# Tuning a nanobody against a bacterial GNAT acetyltransferase

The target was a bacterial protein containing a GNAT acetyltransferase domain, and the binder was a 126-residue nanobody.

Target sequence: MLFRRNRVEYSDGVIDLIPIHIGVLNRELALGHEQIWKITIHDQKQEIGQISYRDGEGRNVYYFGHIGYHIDPLYRGKHYAYRACRLLAREIRLSGKSSVVITCDPDNEASRKTCIKLGCFFERIADVPEDIYSRFEISHTKCRYIWHVESTDER

Starting nanobody: QVQLVESGGGLVQAGGSLRLSCAASGRTFSDYLMGWFRQAQGKEREFVATIGPGSGTTYYTNSVKGRFTISRDDATNTVYLQMNSLKPEDTAIYYCAASLLLFLLKPGSRAAYDYWGQGTQVTVSS

Co-folded model of the target and the binder:
């Protein structure tokens, strides 16, 4: 079993991922262990967004995905979500996965473009079961993208 | 863990104003999505307003737009709800809430919030 570092920061020289949480959030969702990073412009303190990775494989993960992200409106259109996802490839492999699911609402053009730029396989638009979309107040449908991550640092 | 304590509730006449405060404990307050919910007698808890970390993007339920303003002060770990032009239908227990599930669920979703205060009563008389 590999010990994961609790405070691993990532950077590609354009953005930094700064860890802000590791653990289980909202047990009702049953998404496994959640890791959340804030996204900053490299060497700046101002948060421009967040990205999360969760390692669960339960029923709800099918619709919520393994990766979620948000870029503040002022900073959109500069590929920061794409960069943030690529920086997580190593973390994903350290958790034992070679592929993960990214989901988004069908009308979320920015997220779909990010998935396309990552080279994700578009799997389907899935209907969300009523017990899920009513309980969690999410879209009735979700696009499912499969991202096959590349090799990461083998430390 | 985050602990949340609301204050500032009370009795006010219609057309009046109140400012609710929510004091948060925790070193990472600035990383949280913060929200206000309310629960009228015999009704389910409903979304009122939310404010994000970073740029502080806000969202309001339609019935309070233009009347209520959410704000945060990360230096004092406090979130506020300024309530103007109060109406009798605003009568409720107001709850502060906090979330790190910022973008997984809609900000108005109760399920998005992991931590809740005990609530403060607001009563608006006609």
């Amino acid at each position: 079993m590999l010990f994961r570092r609790n405070r691993v920061e990532y950077s590609d020289g354009v953005i930094d991922l700064i860890p802000i949480h590791i653990g289980v959030l909202n047990r009702e969702l049953a998404l496994g262990h959640e890791q959340i990073w804030k996204i900053t412009i490299h060497d700046q303190k101002q948060e421009i967004g967040q990205i999360s990775y969760r390692d669960g494989e339960g029923r709800n993960v099918y619709y919520f995905g393994h990766i979620g992200y948000h870029i503040d409106p002022l900073y959109r259109g500069k590929h920061y979500a794409y960069r943030a996802c690529r920086l997580l490839a190593r973390e994903i492999r350290l958790s034992g996965k070679s592929s993960v699911v990214i989901t988004c609402d069908p009308d979320n053009e920015a997220s779909r473009k990010t998935c396309i730029k990552l080279g994700c396989f578009f799997e389907r638009i899935a209907d969300v079961p009523e017990d899920i979309y009513s309980r969690f107040e999410i879209s009735h449908t979700k696009c499912r993208y499969i991202w096959h991550v590349e090799s990461t640092d083998e430390r | 863990q985050v602990q949340l304590v609301e204050s500032g509730g009370g009795l006010v006449q219609a057309g009046g104003s109140l400012r609710l405060s929510c004091a948060a404990s925790g070193r990472t307050f600035s990383d949280y999505l913060m929200g206000w919910f309310r629960q009228a007698q015999g009704k389910e808890r409903e979304f009122v307003a939310t404010i994000g970390p970073g740029s502080g993007t806000t969202y309001y339920t339609n019935s309070v737009k233009g009347r209520f303003t959410i704000s945060r002060d990360d230096a004092t770990n406090t979130v506020y709800l300024q309530m103007n032009s109060l109406k009798p239908e605003d009568t409720a227990i107001y709850y502060c809430a906090a979330s790190l599930l910022l973008f997984l669920l809609k900000p108005g979703s109760r399920a998005a919030y992991d931590y809740w205060g005990q609530g403060t009563q607001v009563t608006v008389s006609s």

The site spanned target strands carrying His21, Gln50, Arg54 and Tyr69, helices carrying Leu29, Phe64 and Phe136, and neighboring loops. The nanobody initially reached it mainly through CDR3, with help from CDR1. Numbering is sequential along each chain and follows no antibody scheme.

All structures and binding outcomes here came from computer prediction, and none was measured. Each step modified the best design so far, called the template.

## 1. F103L and L105Y

Together, F103L and L105Y were predicted to make the binder less potent than the template. In CDR3, Phe103 had rested against target Gln50, Tyr69 and His70, and Leu105 against target Leu29, Phe64 and Phe136. The variant had no reliable pose, so neither change could be blamed individually. Both were dropped.

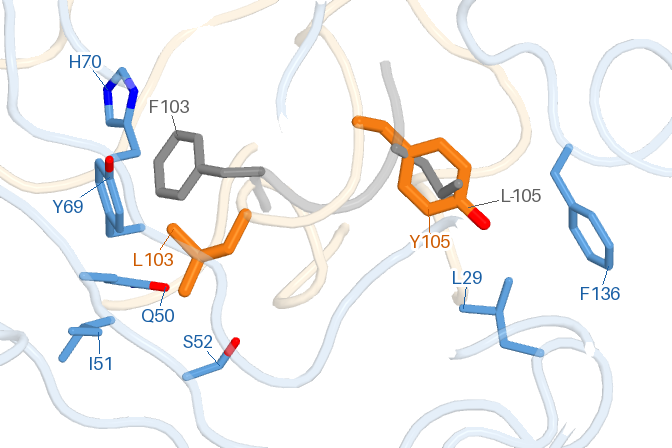
F103L and L105Y near target Leu29, Gln50, Tyr69, His70 and Phe136, with old side chains gray, new ones orange and target residues blue. These views use one predicted model apiece and draw its polar contacts as dashes; the discussion ignores those that don't recur across predictions.

## 2. G54D and F103R

For the G54D and F103R variant, predicted affinity declined sharply. Gly54 in CDR2 had only grazed target Gln46, while Phe103 had supplied an aromatic contact. Both positions became charged, but without a trustworthy pose the cause remained unclear. The template stayed.

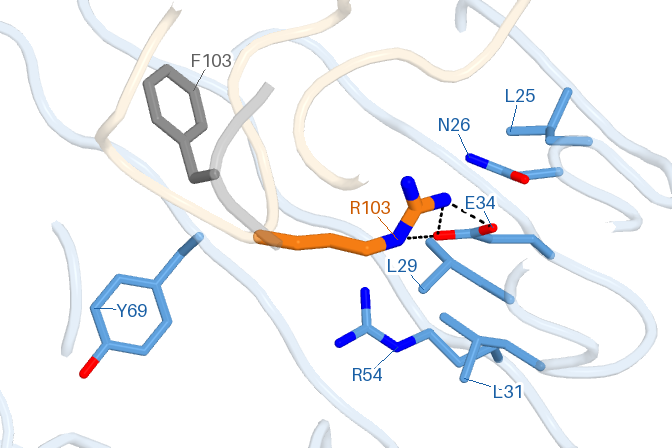
F103R with target Leu29, Glu34, Arg54 and Tyr69.

## 3. A111Y

With A111Y included, the binder was expected to track the template closely. This CDR3 position kept its backbone hydrogen bond to target Asn26 and its contact with Phe136, and the ring also reached Glu28 and Arg135. Elsewhere, binder Arg27 came near the like-charged target Arg7. The extra surface brought no net benefit, so alanine stayed.

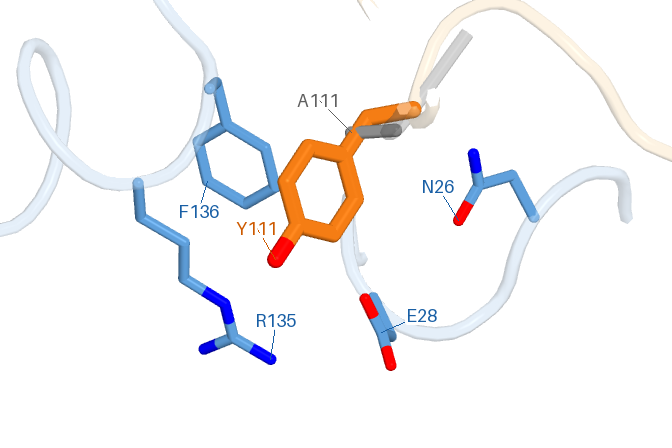
A111Y with target Asn26, Glu28, Arg135 and Phe136.

## 4. D31S

D31S made the binder far more potent in the prediction. Asp31 in CDR1 had touched target Ile20 but sat near Glu47, another negative charge. Serine gave up the Ile20 contact, kept the backbone hydrogen bond to target Gln50 and hydrogen-bonded to Glu47. Replacing repulsion with a hydrogen bond probably explained the gain.

Binder Ser55 also gained a backbone hydrogen bond to target Asp72, Leu101 reached target Leu29, and Asp114 gained a hydrogen bond to target Asn26. This became the template.

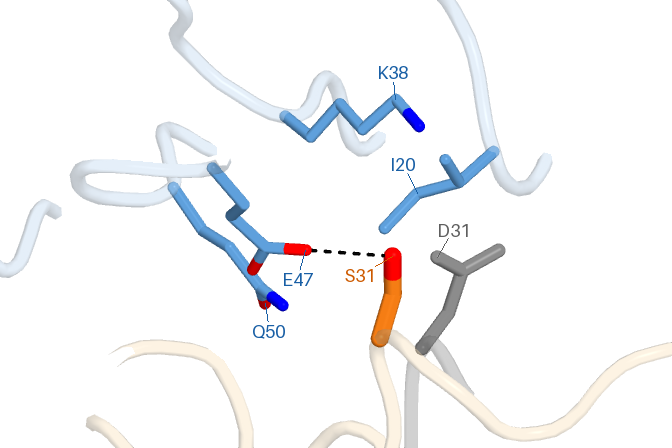
D31S with target Ile20, Lys38, Glu47 and Gln50.

## 5. F103G and D114Q

For the F103G and D114Q variant, modelled affinity improved. Glycine only brushed target Tyr69 and His70 and lost the Gln50 contact. Gln114, also in CDR3, stayed against target Leu25 but lacked the aspartate's hydrogen bond to Asn26. Lost contacts did not explain a gain, and neither change could be credited alone. Both were carried forward.

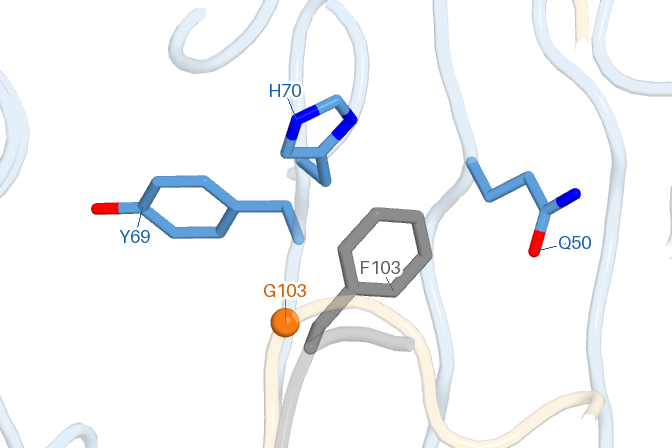
F103G with target Gln50, Tyr69 and His70.

## 6. L105R

With L105R present, the binder was predicted to fall far behind the template. Leucine had nestled against target Leu29 and Phe64, whereas arginine formed a salt bridge with the target's Asp105. Binder Leu102 and Leu104 also lost their contacts with target His70 and Arg54, respectively. The salt bridge apparently could not repay the lost packing, and leucine stayed.

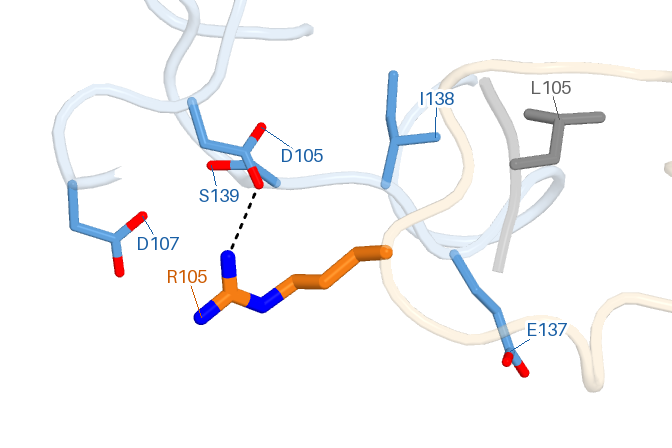
L105R with target Asp105, Asp107, Glu137 and Ile138, with the old binder superimposed on the new pose.

## 7. R27P

R27P left the binder about as potent as the template in the model. Neither residue made a lasting target contact from this CDR1 position, which probably explained the indifference. The change was not kept.

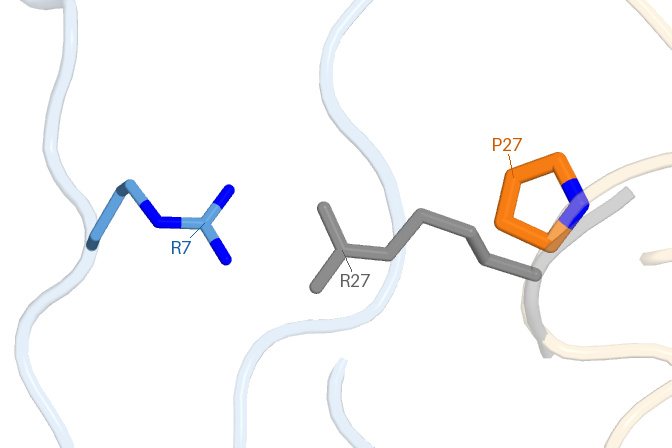
R27P with target Arg7.

## 8. T28D

For the T28D variant, computed affinity held steady. Threonine in CDR1 had skimmed target Ile20, and aspartate sat more firmly against it. A carboxylate has little to gain from a hydrocarbon side chain, which may be why closer contact did not help. Threonine stayed.

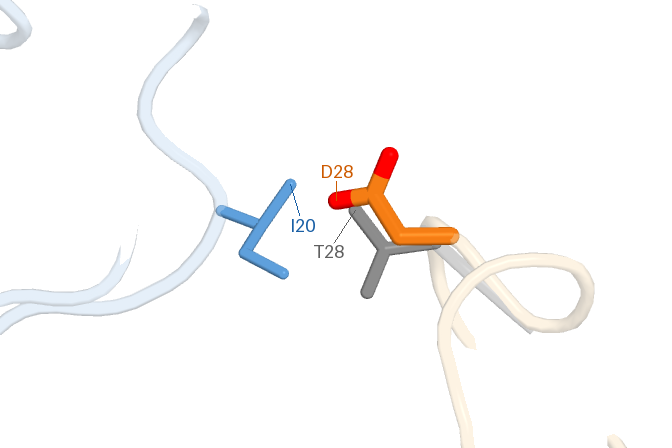
T28D with target Ile20.

## 9. L105N

Carrying L105N, the binder was expected to underperform the template badly. Asparagine hydrogen-bonded to the backbone of target Phe136 but abandoned Leu29 and Phe64. As with arginine, a polar interaction seemed a poor substitute for covering that greasy patch. The change was rejected.

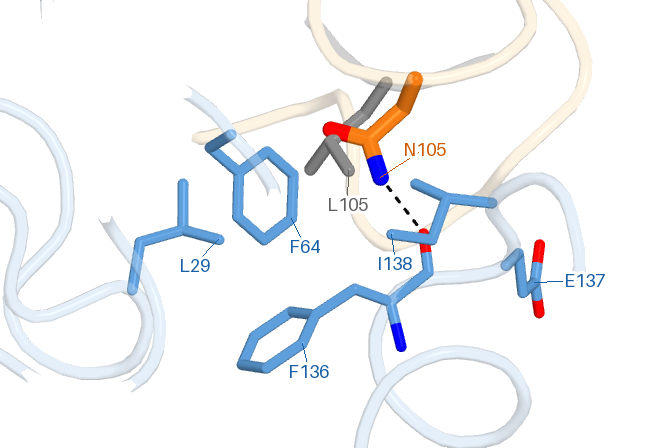
L105N with target Leu29, Phe64, Phe136 and Glu137.

## 10. L104K

L104K was predicted to render the binder much less potent. Leu104 in CDR3 had lain against target Arg54 and Phe64, while lysine made only glancing contact with Phe64, Tyr69, Ile138 and Lys142. Losing nonpolar packing probably hurt, perhaps compounded by a positive charge near the target's arginine and lysine. Leucine stayed.

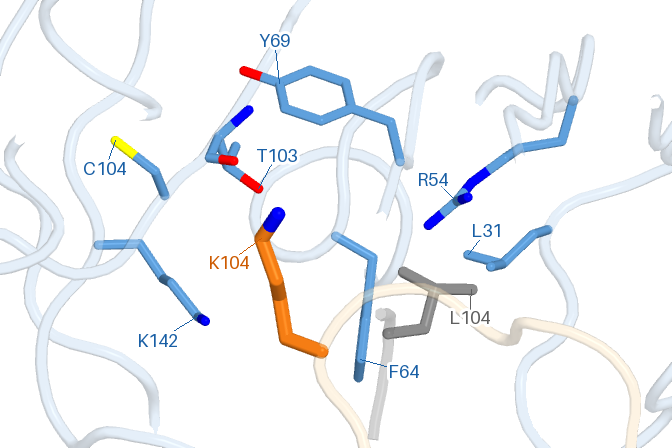
L104K with target Arg54, Phe64, Tyr69 and Lys142.

## 11. L105P

For the L105P variant, predicted affinity fell steeply. Proline touched target Leu29 and Phe136 but missed Phe64. Binder Gln114 gained contact with target Asn26, while Leu102 and Leu104 again came away from target His70 and Arg54. Being nonpolar was evidently insufficient, and leucine's reach and unconstrained backbone may both have mattered. The template stayed.

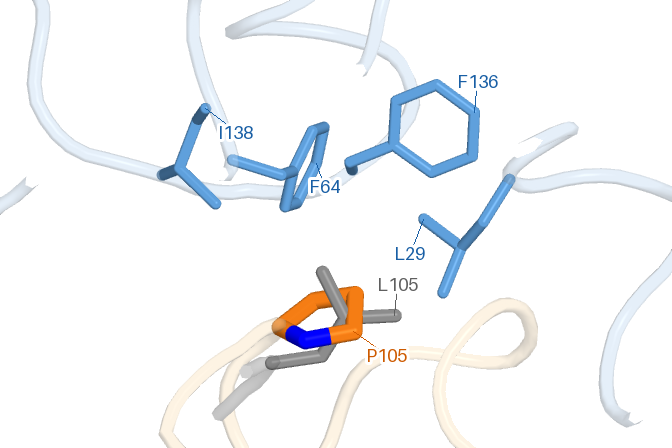
L105P with target Leu29, Phe64, Phe136 and Ile138.

## 12. S30L

With S30L in place, the binder was expected to keep pace with the template. Both serine and leucine made only marginal contact with target Glu47, suggesting that this CDR1 position lay at the rim of the interface. Serine was retained.

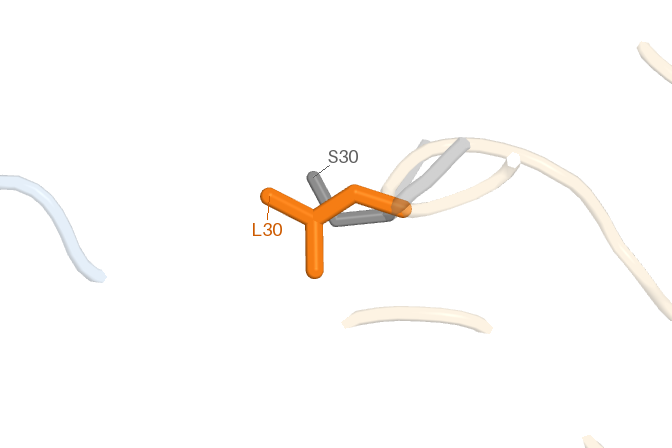
S30L, with no target residue near enough to draw.

## 13. G103Q

G103Q made the binder more potent in the prediction. Where glycine had hardly reached target Tyr69 and His70, glutamine settled against Ile36, Gln50, Ile51, Ser52, Gly68 and Tyr69. It hydrogen-bonded to Gln50, and its backbone bonded to that of Tyr69. Binder Thr57 also gained contact with target Pro73.

A slender, neutral amide seemed to suit this partly polar strand surface, filling space while making a hydrogen bond. This became the template.

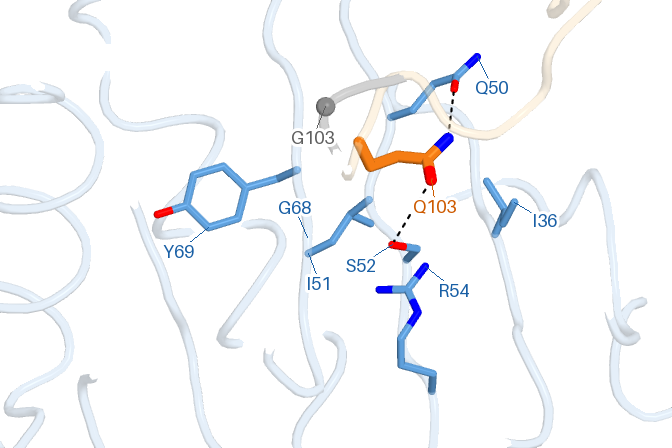
G103Q with target Ile36, Gln50, Ile51, Ser52, Gly68 and Tyr69.

## 14. L104D

For the L104D variant, modelled affinity declined. Aspartate replaced leucine's packing against target Arg54 with a salt bridge, but also sat near the negative target Glu34. Binder Leu105 gained target Phe136, while Pro53, Thr57 and Gln103 lost target Glu47, Pro73 and Ile36, respectively. Since both charges had now fared worse here, nonpolar contact looked preferable, and leucine stayed.

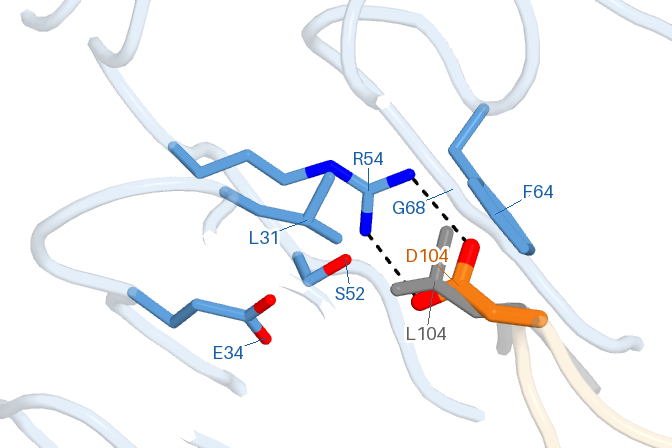
L104D with target Glu34, Ser52, Arg54 and Phe64.

## 15. L100F

With L100F included, the binder was predicted to trail the template by a wide margin. Leu100 in CDR3 had leaned on target His21, and phenylalanine added Ile20, Leu25 and Ile36. However, binder Gln103 lost target Ile36, and Ser109 lost its hydrogen bond to target Glu137. The larger ring may have crowded the loop out of position. It was dropped.

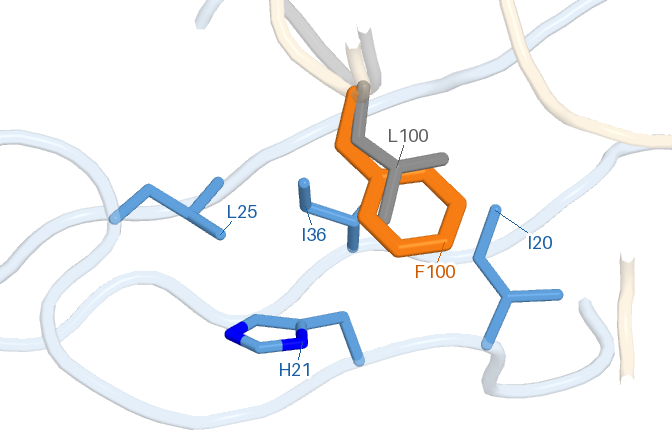
L100F with target Ile20, His21, Leu25 and Ile36.

## 16. Y59W

Y59W left predicted potency about level with the template. Neither aromatic residue at this CDR2 position touched the target consistently, so the larger ring apparently had nothing to add. Tyrosine stayed.

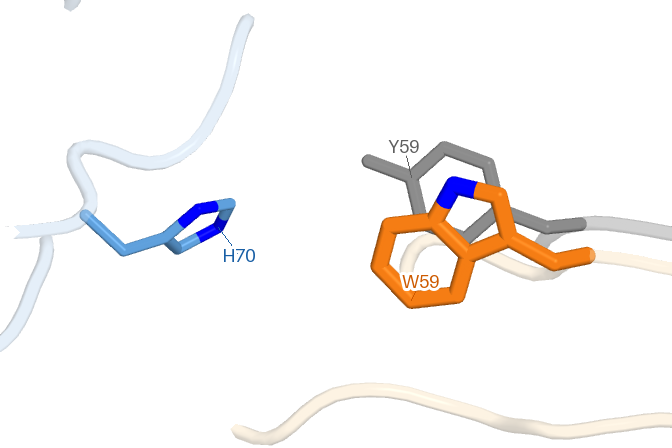
Y59W with target His70.

## 17. T57V

For the T57V variant, computed affinity was essentially unchanged. Valine, similar in shape to threonine, preserved this CDR2 position's contact with target Pro73, although binder Pro53 lost target Glu47. The hydroxyl seemed dispensable, but removing it offered no advantage, and the change was not kept.

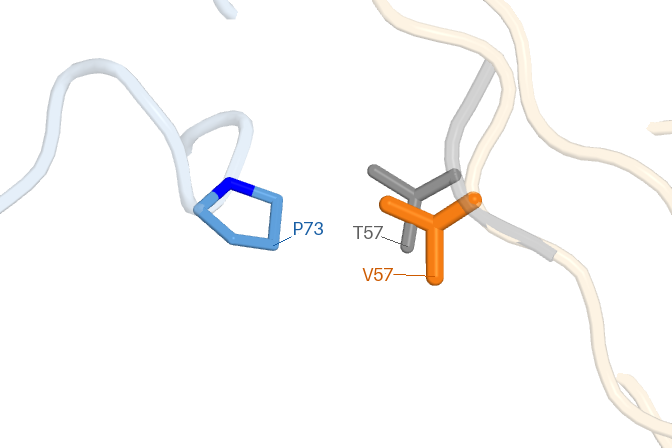
T57V with target Pro73.

## What this target wants from a binder

The best design came from step 13 and differed from the start by D31S, F103Q and D114Q. It had a confidently modelled interface and was predicted to bind far better than the starting nanobody.

Final nanobody: QVQLVESGGGLVQAGGSLRLSCAASGRTFSSYLMGWFRQAQGKEREFVATIGPGSGTTYYTNSVKGRFTISRDDATNTVYLQMNSLKPEDTAIYYCAASLLLQLLKPGSRAAYQYWGQGTQVTVSS

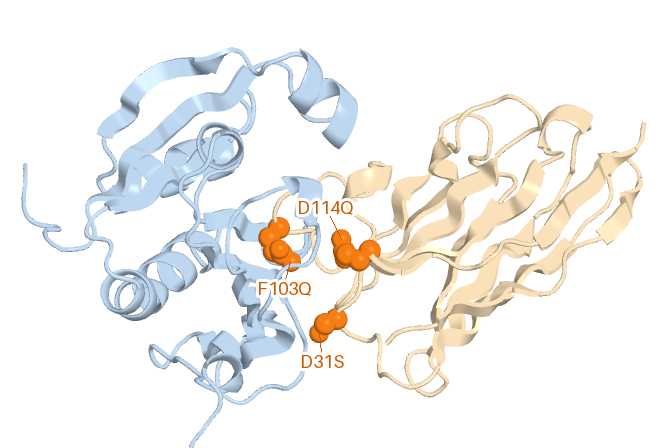
The final complex, with the target pale blue, the binder pale orange and side chains differing from the start shown as orange spheres.

The predictions favored a leucine-rich CDR3 core: Leu100 against target His21, Leu104 against target Arg54 and Leu105 against target Phe64. At binder position 103, they preferred glutamine to glycine, with hydrogen bonds to target Gln50 and the Tyr69 backbone. At position 31, they favored a small, neutral hydrogen-bond donor facing target Glu47.

Supporting contacts came from binder Ser55 to target Asp72, Leu101 to Leu25, Leu102 to His70, Ser109 and Arg110 to Glu137, and Ala111 to Asn26. Gln114 also touched target Leu25, but its contribution was never isolated. The substitutions tried at binder positions 27, 28, 30, 57, 59 and 111 made little difference.

The predictions argued against aspartate at 31, a bulky ring at 100, either charge at 104, and arginine, asparagine or proline at 105. At those leucine positions, preserving the existing fit counted for more than a new salt bridge, hydrogen bond or broader contact.